# Antibody variants against RaiA, round by round

The target is the ribosome-associated translation inhibitor RaiA from Ignavibacteriota: MNIRITSRKFKAKESLKDFLRSEIKSLERFNDQIMDCNVVLSFTHLKDSIKTAEFIIKLPKHTITVSVSSDEFEKSVTLAIDKIVKQLVKVKTKKHNRKKVEPKGDVDED

The starting antibody Fv, with heavy (H:) and light (L:) chains each numbered sequentially: VH: EVQLVQSGAEVKKPGSSVKVSCKASGYTFTKYFLHWVRQAPGQGLEWIGEIVPGYGIANYNQKFKDRATLTVDKSTSTAYMELSSLRSEDTAVYYCARSLMPGRLRDTFDIWGQGTLVTVSS VL: DIQMTQSPSSVSASVGDRVTITCKASQGISSFVAWYQQKPGKSPKLLIYAANKLASGVPSRFSDSGSGTDFTLTISSLQPEDFATYFCQQSFNFLATFGGGTKVEIK

Here is the predicted structure of the unmutated complex.
Amino acid sequence: MNIRITSRKFKAKESLKDFLRSEIKSLERFNDQIMDCNVVLSFTHLKDSIKTAEFIIKLPKHTITVSVSSDEFEKSVTLAIDKIVKQLVKVKTKKHNRKKVEPKGDVDED
Amino acid sequence: EVQLVQSGAEVKKPGSSVKVSCKASGYTFTKYFLHWVRQAPGQGLEWIGEIVPGYGIANYNQKFKDRATLTVDKSTSTAYMELSSLRSEDTAVYYCARSLMPGRLRDTFDIWGQGTLVTVSS
Amino acid sequence: DIQMTQSPSSVSASVGDRVTITCKASQGISSFVAWYQQKPGKSPKLLIYAANKLASGVPSRFSDSGSGTDFTLTISSLQPEDFATYFCQQSFNFLATFGGGTKVEIK
């Protein structure tokens, strides 16, 4: 899996990039066909600094795009990863069980 | 009060199977990975595999892939590890342990079961 | 697989001593190392994660340092309850691997 992290108009801390790489590598435990993961980090210097993590995940026949904003990059990343995991599991479930649509898990609790 | 409670010690013959249980309490069972780690007498720790209770997805150490099976029963918050084709070198204490899904504690084991001694001898 | 090489295999020390234990990863793991304490007949207990975060209830005499491939656990003033075996673990990925352990014994 190729990983690209881009920061718009700021320099992300190395600790944040390391956290991102760890979270992205963890996606492989849910789906082993991920080809590329592109992450765009951005924020607004307005009153309530809005910190956005946008993920573009490429699979052989699917693209998953998730964008989450919050008051902290780590929180935005964590919430985005939770949404990506749900979609990755859904894609894998369709290959193994075409008779059923798996219910969404409890991972969205937070 | 967060606890992982394991089934009791077992004595097995070579070629048989063992199934160890791990009952979770005091936390939301589907929010954490559950891992199995073993320790042979006087030896270090060896990771066997993990299961995601919320999704039922299991991943294994390649060493155990053909002999280990991890399952869960969400209704009882209980995880199971079955190891088949036992041999004397499988004699060890088997632990279940949890890790957080996303976040800083991911892939670190903050709560461990008490361990289950499995002895394989003829 | 990421191999974790831990040294020394044992240490004899007295109460009040400074004890250091080292762990080397076979590849870069940033700061994603965890340390465990294990007493005879007991399960491992998490001490430190993410290079410098103490687990709940762990005394401040425990610390670690390092980044990349080389990591150190330090017990600044050894107490009677610290005689145990210590393990490092890479937490960089889910295919967990552990160091061989270091037994800290009373001198």
């Amino acid at each position: 899996m190729n990983i690209r992290i881009t920061s718009r108009k700021f320099k992300a801390k190395e600790s944040l990039k390391d956290f991102l790489r760890s979270e992205i590598k963890s996606l492989e435990r849910f789906n082993d066909q991920i080809m590329d993961c592109n992450v765009v980090l951005s924020f607004t210097h307005l009153k309530d600094s809005i910190k956005t993590a946008e993920f573009i995940i490429k699979l052989p026949k699917h693209t998953i795009t998730v964008s989450v904003s919050s008051d902290e990059f780590e929180k935005s990343v964590t919430l985005a990863i939770d949404k990506i995991v749900k979609q990755l599991v859904k894609v894998k479930t369709k290959k193994h069980n075409r008779k059923k649509v798996e219910p969404k898990g409890d991972v969205d609790e937070d | 009060e967060v606890q992982l409670v394991q089934s009791g010690a077992e004595v097995k013959k070579p070629g048989s199977s063992v199934k160890v249980s791990c009952k979770a309490s005091g936390y939301t069972f589907t929010k954490y990975f559950l891992h199995w780690v073993r320790q042979a007498p006087g030896q270090g720790l060896e990771w066997i595999g993990e299961i995601v209770p919320g999704y039922g997805i299991a991943n294994y150490n390649q060493k155990f892939k053909d002999r280990a099976t991890l399952t869960v029963d969400k209704s009882t918050s209980t995880a199971y590890m079955e190891l088949s084709s036992l041999r004397s070198e499988d004699t060890a204490v088997y632990y279940c342990a949890r890790s957080l899904m996303p976040g800083r504690l991911r892939d670190t084991f903050d709560i461990w079961g008490q361990g289950t001694l499995v002895t394989v001898s003829s | 697989d990421i191999q974790m090489t831990q040294s020394p295999s044992s240490v004899s020390a007295s109460v009040g001593d400074r004890v250091t234990i080292t762990c080397k990863a076979s590849q870069g793991i940033s700061s994603f190392v965890a340390w465990y304490q294990q007493k005879p007949g007991k399960s491992p207990k998490l001490l430190i994660y993410a290079a410098n975060k103490l687990a709940s209830g762990v005394p401040s005499r425990f610390s670690d340092s390092g980044s990349g491939t080389d990591f150190t656990l330090t017990i600044s003033s050894l107490q009677p309850e610290d005689f145990a075996t210590y393990f490092c673990q890479q937490s960089f990925n889910f295919l967990a691997t552990f160091g061989g352990g270091t037994k800290v014994e009373i001198k």

All structures and binding effects described here are computed, not measured.

## Round 1

H:Ile57→Arg replaces a CDR-H2 residue that only grazes target Arg29, Phe30 and Val89. The change is predicted to impair binding, so the starting design remains the running best. No reliable pose emerges, but a positive charge may be unwelcome beside target Arg29.

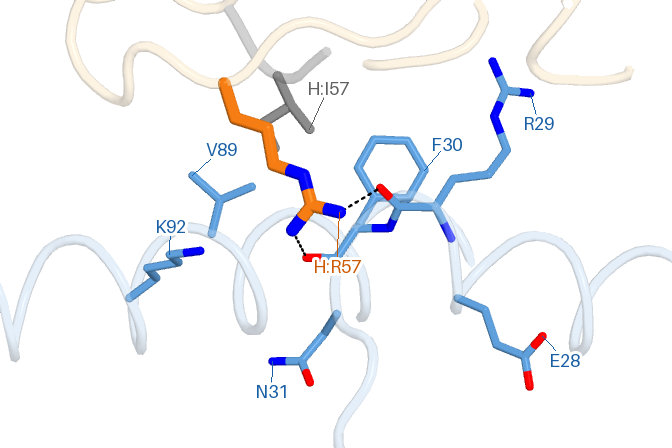
H:Ile57→Arg near target Arg29, Phe30 and Val89, with the old side chain gray, the new one orange and target residues blue. In every panel, a dashed line is a polar contact in that particular model; some don't hold up in repeat predictions, and the text doesn't count them.

## Round 2

H:Tyr55→Asp + H:Met101→Trp + H:Asp107→Gln spans CDR-H2 and CDR-H3. The tyrosine rests on target Phe30, Val85 and Val89, the methionine brushes target Phe30, and the aspartate forms a salt bridge with target Arg29. Together they are predicted to impair binding severely, and the complex cannot be modelled confidently. Lost hydrophobic packing and lost charge pairing are both plausible causes.

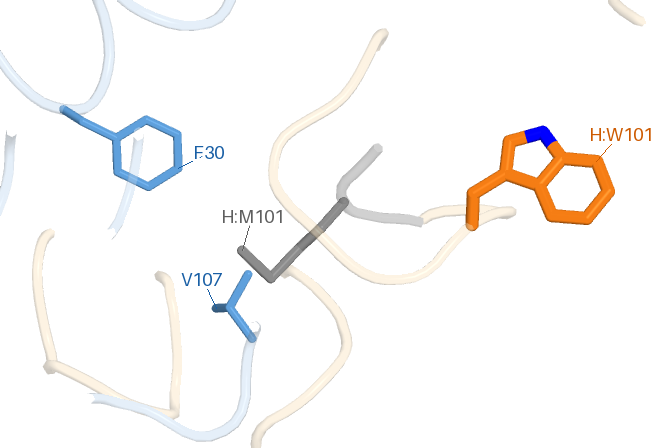
H:Met101→Trp overlaid on the earlier pose, with target Phe30 and Val107.

## Round 3

H:Asn59→Asp alters a CDR-H2 residue that lies against target Arg29 and hydrogen-bonds to its backbone. This is predicted to impair binding greatly, leaving no dependable pose. Aspartate has nearly the same shape but lacks the amide NH₂, which suggests that a hydrogen-bond donor matters here.

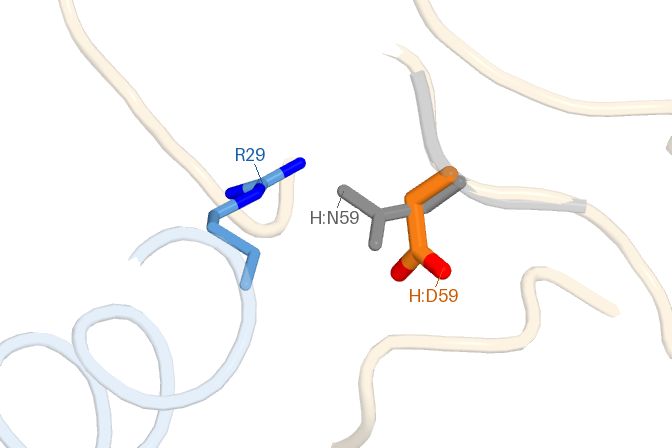
H:Asn59→Asp overlaid on the earlier pose, beside target Arg29.

## Round 4

Next comes H:Thr30→Val + H:Pro102→Glu + L:Phe94→Glu. The CDR-H1 threonine has no steady contact, the CDR-H3 proline touches target Thr78, and the CDR-L3 phenylalanine leans on target Arg29. The set is predicted to impair binding severely, and its pose is uncertain. Replacing two nonpolar contacts with carboxylates, which are costly to remove from water, may be responsible.

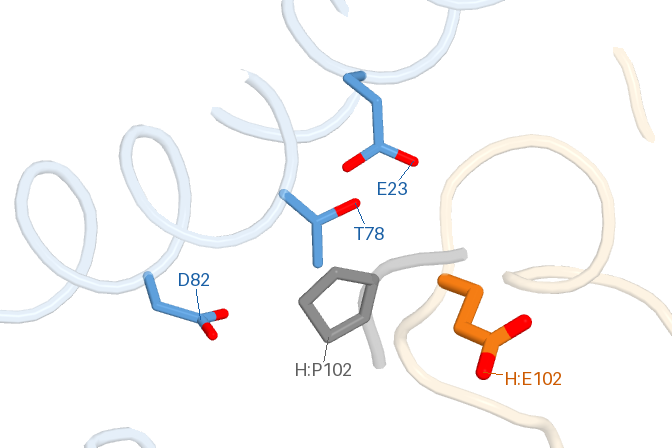
H:Pro102→Glu overlaid on the earlier pose, near target Glu23, Thr78 and Asp82.

## Round 5

H:Gly54→Ala + H:Arg104→His + H:Thr108→Ile changes one CDR-H2 and two CDR-H3 residues. Only the arginine reaches the target, just brushing its Glu74. The combination is predicted to improve binding and becomes the running best.

The pose shifts, and H:His104 settles against target Phe19 and Glu23, while the other two make no lasting contact. A compact ring may fit this surface better than a long, flexible arginine, though the other changes could contribute through loop shape.

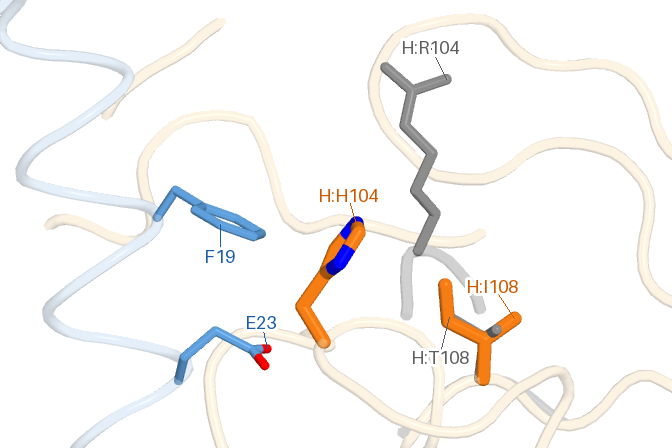
H:Arg104→His + H:Thr108→Ile with target Phe19 and Glu23, the old binder overlaid on the new pose.

## Round 6

H:Asn59→Pro + H:Asp107→Gly + L:Phe92→Thr replaces two polar partners of target Arg29, plus a CDR-L3 residue that packs against target Ser22 and uses its own backbone to hydrogen-bond to it. These changes are predicted to impair binding greatly. No trustworthy pose results, perhaps because several anchors disappear at once.

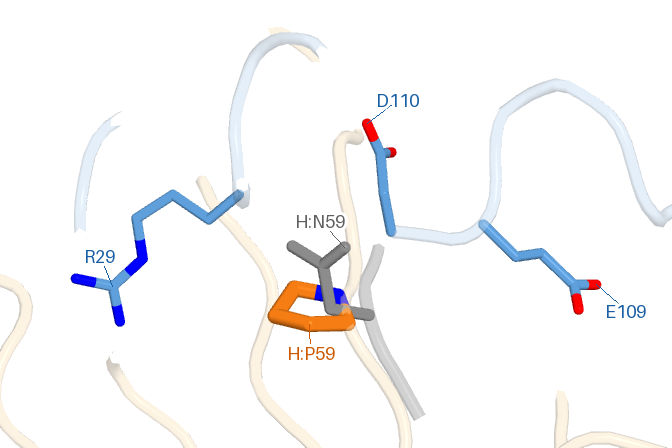
H:Asn59→Pro overlaid on the earlier pose, with target Arg29, Glu109 and Asp110.

## Round 7

H:Pro102→Leu changes a CDR-H3 residue with no steady target contact in the running best. It is predicted to improve binding and is carried forward. Leucine reaches target Thr78, Ile81 and Asp82, while H:His104 gains packing and a hydrogen bond with target Glu74. The longer nonpolar side chain probably covers helix surface that proline leaves open, and removing proline's constraint may let the loop adjust.

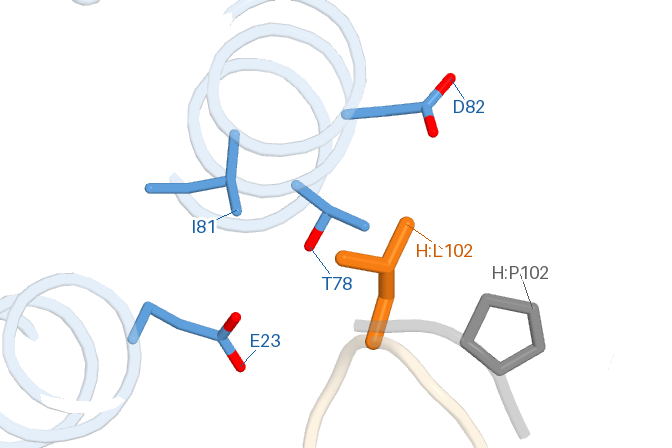
H:Pro102→Leu with target Thr78, Ile81 and Asp82.

## Round 8

H:Leu102→Phe + H:Arg106→Leu + H:Asp107→Phe replaces that leucine and two charged CDR-H3 residues. The arginine hydrogen-bonds to target Ser22, forms a salt bridge with target Glu23 and lies along target Ser26; the aspartate pairs with target Arg29. The trio is predicted to impair binding severely, with no reliable pose. Extra hydrophobic bulk seems a poor substitute for matched charges, although no single change can be blamed.

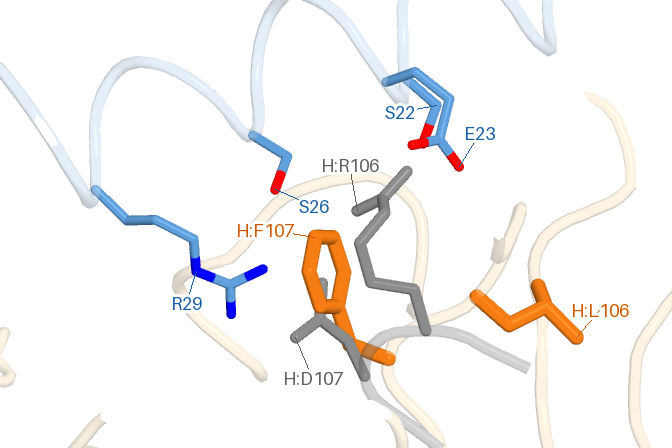
H:Arg106→Leu + H:Asp107→Phe overlaid on the earlier pose, with target Ser22, Glu23, Ser26 and Arg29.

## Round 9

In H:Asn59→Pro + L:Ser91→Ile + L:Phe94→Tyr, the asparagine and phenylalanine both contact target Arg29, while the CDR-L3 serine skims target Ser22. The variant is predicted to impair binding.

In a shifted pose, H:Pro59 and L:Tyr94 still touch target Arg29, but the hydrogen bond to its backbone is gone, and L:Ile91 makes no steady contact. H:Leu105 gains packing, whereas H:Val52, H:Tyr55 and H:Gly103 each lose an interaction. The missing donor at H:59 may contribute, as in round 3.

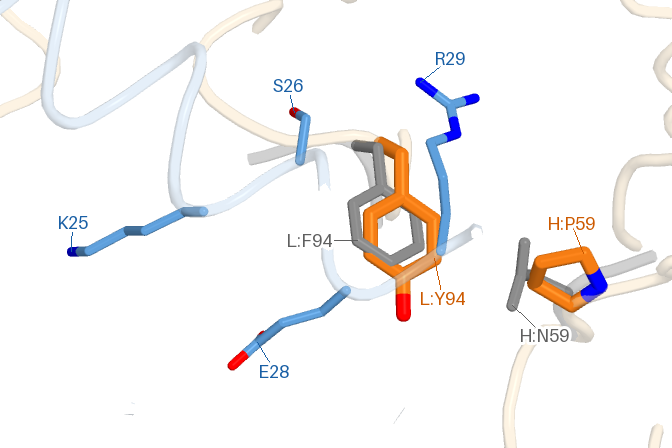
L:Phe94→Tyr + H:Asn59→Pro near target Lys25, Ser26, Glu28 and Arg29.

## Round 10

H:Arg106→Tyr changes only the residue engaging target Ser22, Glu23 and Ser26. This alone is predicted to impair binding greatly, and the antibody cannot be placed with confidence. Tyrosine can hydrogen-bond, but it lacks the positive charge that probably suits target Glu23.

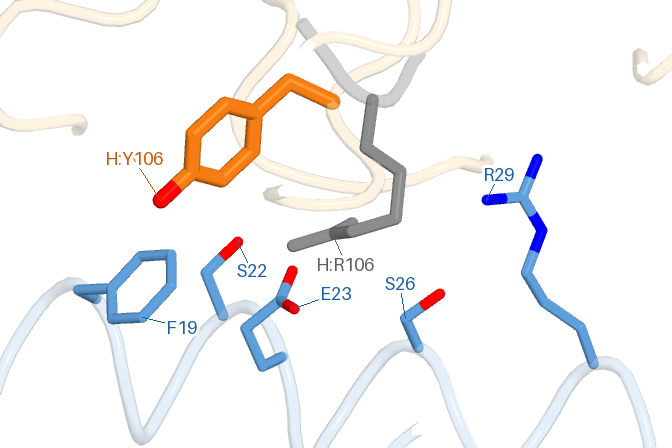
H:Arg106→Tyr with target Ser22, Glu23 and Ser26.

## Round 11

L:Phe92→His swaps the ring of the residue that packs against and hydrogen-bonds to target Ser22. The swap is predicted to impair binding severely. Histidine holds no steady contact, H:Tyr55 and H:Ile57 lose target Phe30, and H:Asn59 loses its hydrogen bond. Such distant effects suggest that the larger, less polar phenylalanine helps seat the whole antibody.

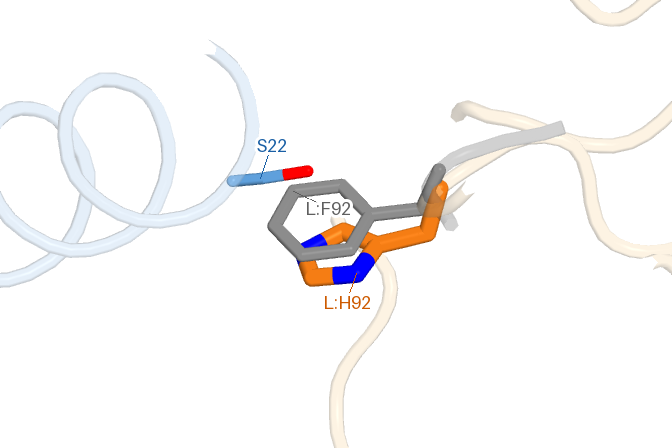
L:Phe92→His beside target Ser22, the old binder overlaid on the new pose.

## Round 12

H:Met101→Trp, now on its own, enlarges a residue that lightly touches target Phe30. Predicted binding is about the same, so the running best keeps methionine. Tryptophan packs against target Phe30, Asp82 and Val85, yet the added contact brings no clear benefit. The other two changes therefore look likelier to explain round 2, though the background differs.

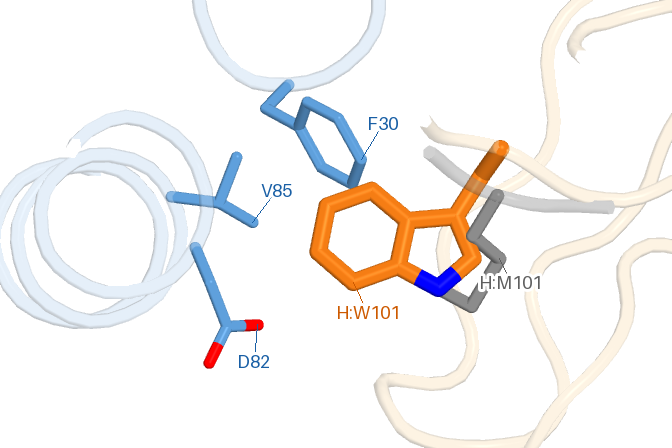
H:Met101→Trp with target Phe30, Asp82 and Val85.

## Round 13

L:Val33→Leu lengthens a CDR-L1 side chain that has no stable contact with the target. The change is predicted to improve binding and joins the running best. Leucine makes no such contact either, so the contacts do not explain the gain. It might help position neighboring L:Phe32, which does meet the target.

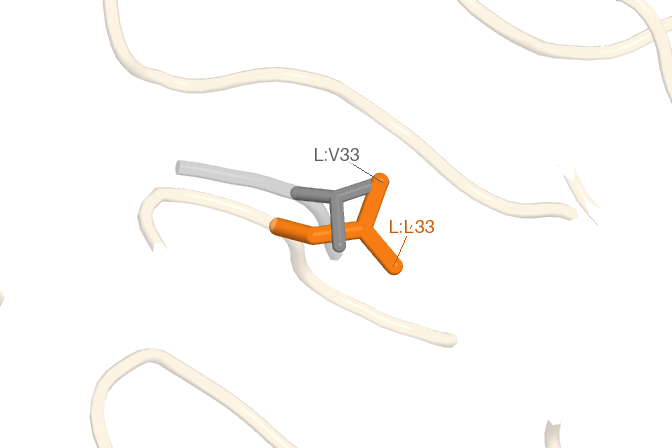
L:Val33→Leu, with no target residue near enough to draw.

## Round 14

L:Asn93→Ser shortens a CDR-L3 residue in glancing contact with target Lys25. It is predicted to leave binding essentially unchanged and is not kept. Serine grazes the same lysine, so either small polar residue appears adequate.

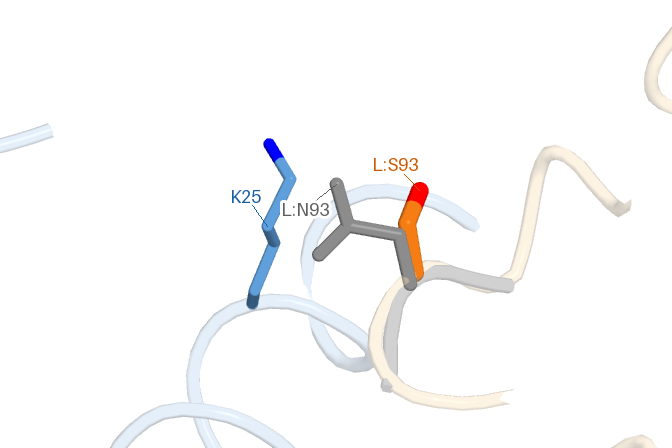
L:Asn93→Ser beside target Lys25.

## Round 15

H:Tyr55→Asn removes the ring covering target Phe30, Val85 and Val89. The change is predicted to impair binding greatly. The antibody adopts a different pose, with asparagine hydrogen-bonded to the backbone of target Phe30. That bond apparently cannot replace aromatic packing on a hydrophobic patch.

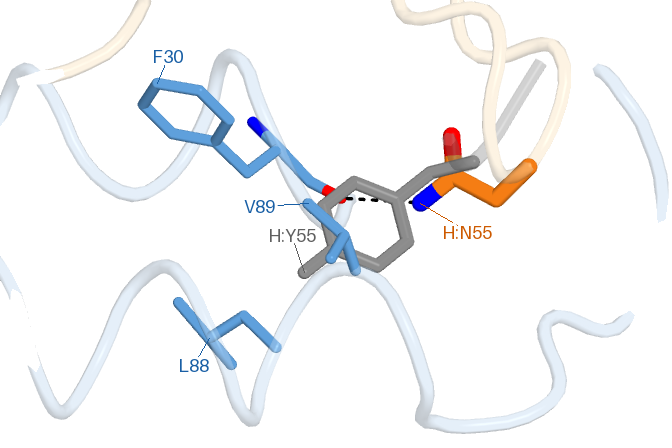
H:Tyr55→Asn with target Phe30, Leu88 and Val89, the old binder overlaid on the new pose.

## Round 16

H:Arg106→Ala trims the partner of target Ser22, Glu23 and Ser26 to a methyl group. Truncation is predicted to impair binding severely and yields no dependable pose. Since both bulky tyrosine and small alanine fare poorly, arginine's charge and hydrogen bonds likely matter more than size alone.

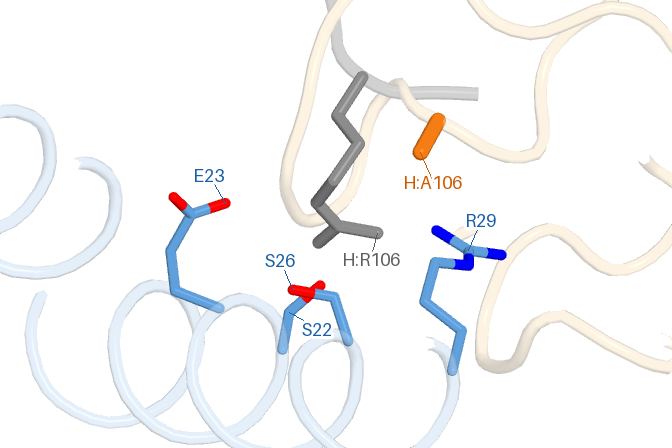
H:Arg106→Ala with target Ser22, Glu23, Ser26 and Arg29.

## Round 17

H:Phe33→Asn replaces a CDR-H1 ring lying against target Arg29 and Phe30. This is predicted to impair binding by a wide margin. Asparagine scarcely reaches target Arg29. H:Met101 picks up contacts with both target residues, but H:Val52, H:Leu102 and H:His104 lose packing on target Phe30, Thr78 and Glu74, respectively. The ring probably braces the neighboring loops as well as touching the target.

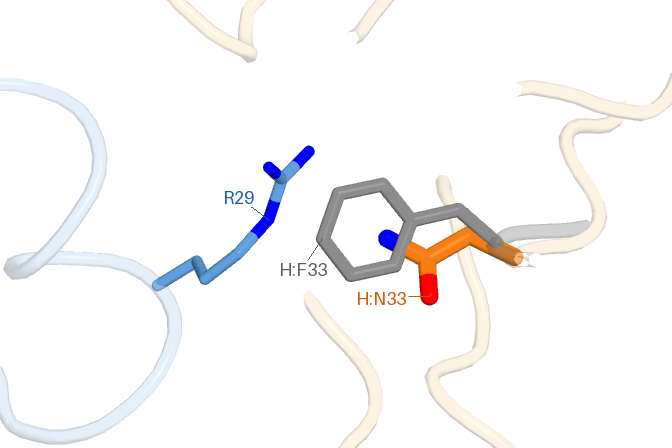
H:Phe33→Asn beside target Arg29, the old binder overlaid on the new pose.

## The final design

The overall best carries H:Gly54→Ala + H:Pro102→Leu + H:Arg104→His + H:Thr108→Ile + L:Val33→Leu. Together these are predicted to improve binding greatly over the start, and the interface is modelled with confidence.

Its sequence: VH: EVQLVQSGAEVKKPGSSVKVSCKASGYTFTKYFLHWVRQAPGQGLEWIGEIVPAYGIANYNQKFKDRATLTVDKSTSTAYMELSSLRSEDTAVYYCARSLMLGHLRDIFDIWGQGTLVTVSS VL: DIQMTQSPSSVSASVGDRVTITCKASQGISSFLAWYQQKPGKSPKLLIYAANKLASGVPSRFSDSGSGTDFTLTISSLQPEDFATYFCQQSFNFLATFGGGTKVEIK

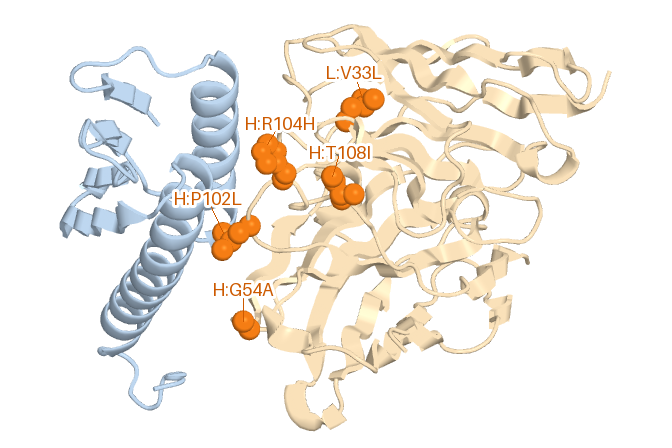
The final complex, with the target pale blue, the binder pale orange and side chains that differ from the start as orange spheres.

## What this target wants

Along the target helix running through Ser22, Glu23 and Arg29, the predictions favor matched polar partners: a positive H:Arg106 for the first two, and a hydrogen-bond donor, H:Asn59, for the backbone of the third. Acidic H:Glu50 and H:Asp107 pair with target Arg29, though neither is tested alone.

Around these, they favor aromatic rings: H:Phe33 on target Arg29 and Phe30, H:Tyr55 on target Phe30, Val85 and Val89, and L:Phe92 on target Ser22. Nonpolar H:Leu102 suits target Thr78 and Ile81, and L:Leu33 seems to help indirectly. H:His104 against target Phe19 and Glu74, and L:Phe94 against target Glu28 and Arg29, also fit, but are tested only alongside other changes.

The predictions argue against shrinking the key rings to polar residues, removing the charge at H:106 or the donor at H:59, and placing arginine at H:57. Extra contact alone, as with tryptophan at H:101, need not improve predicted binding.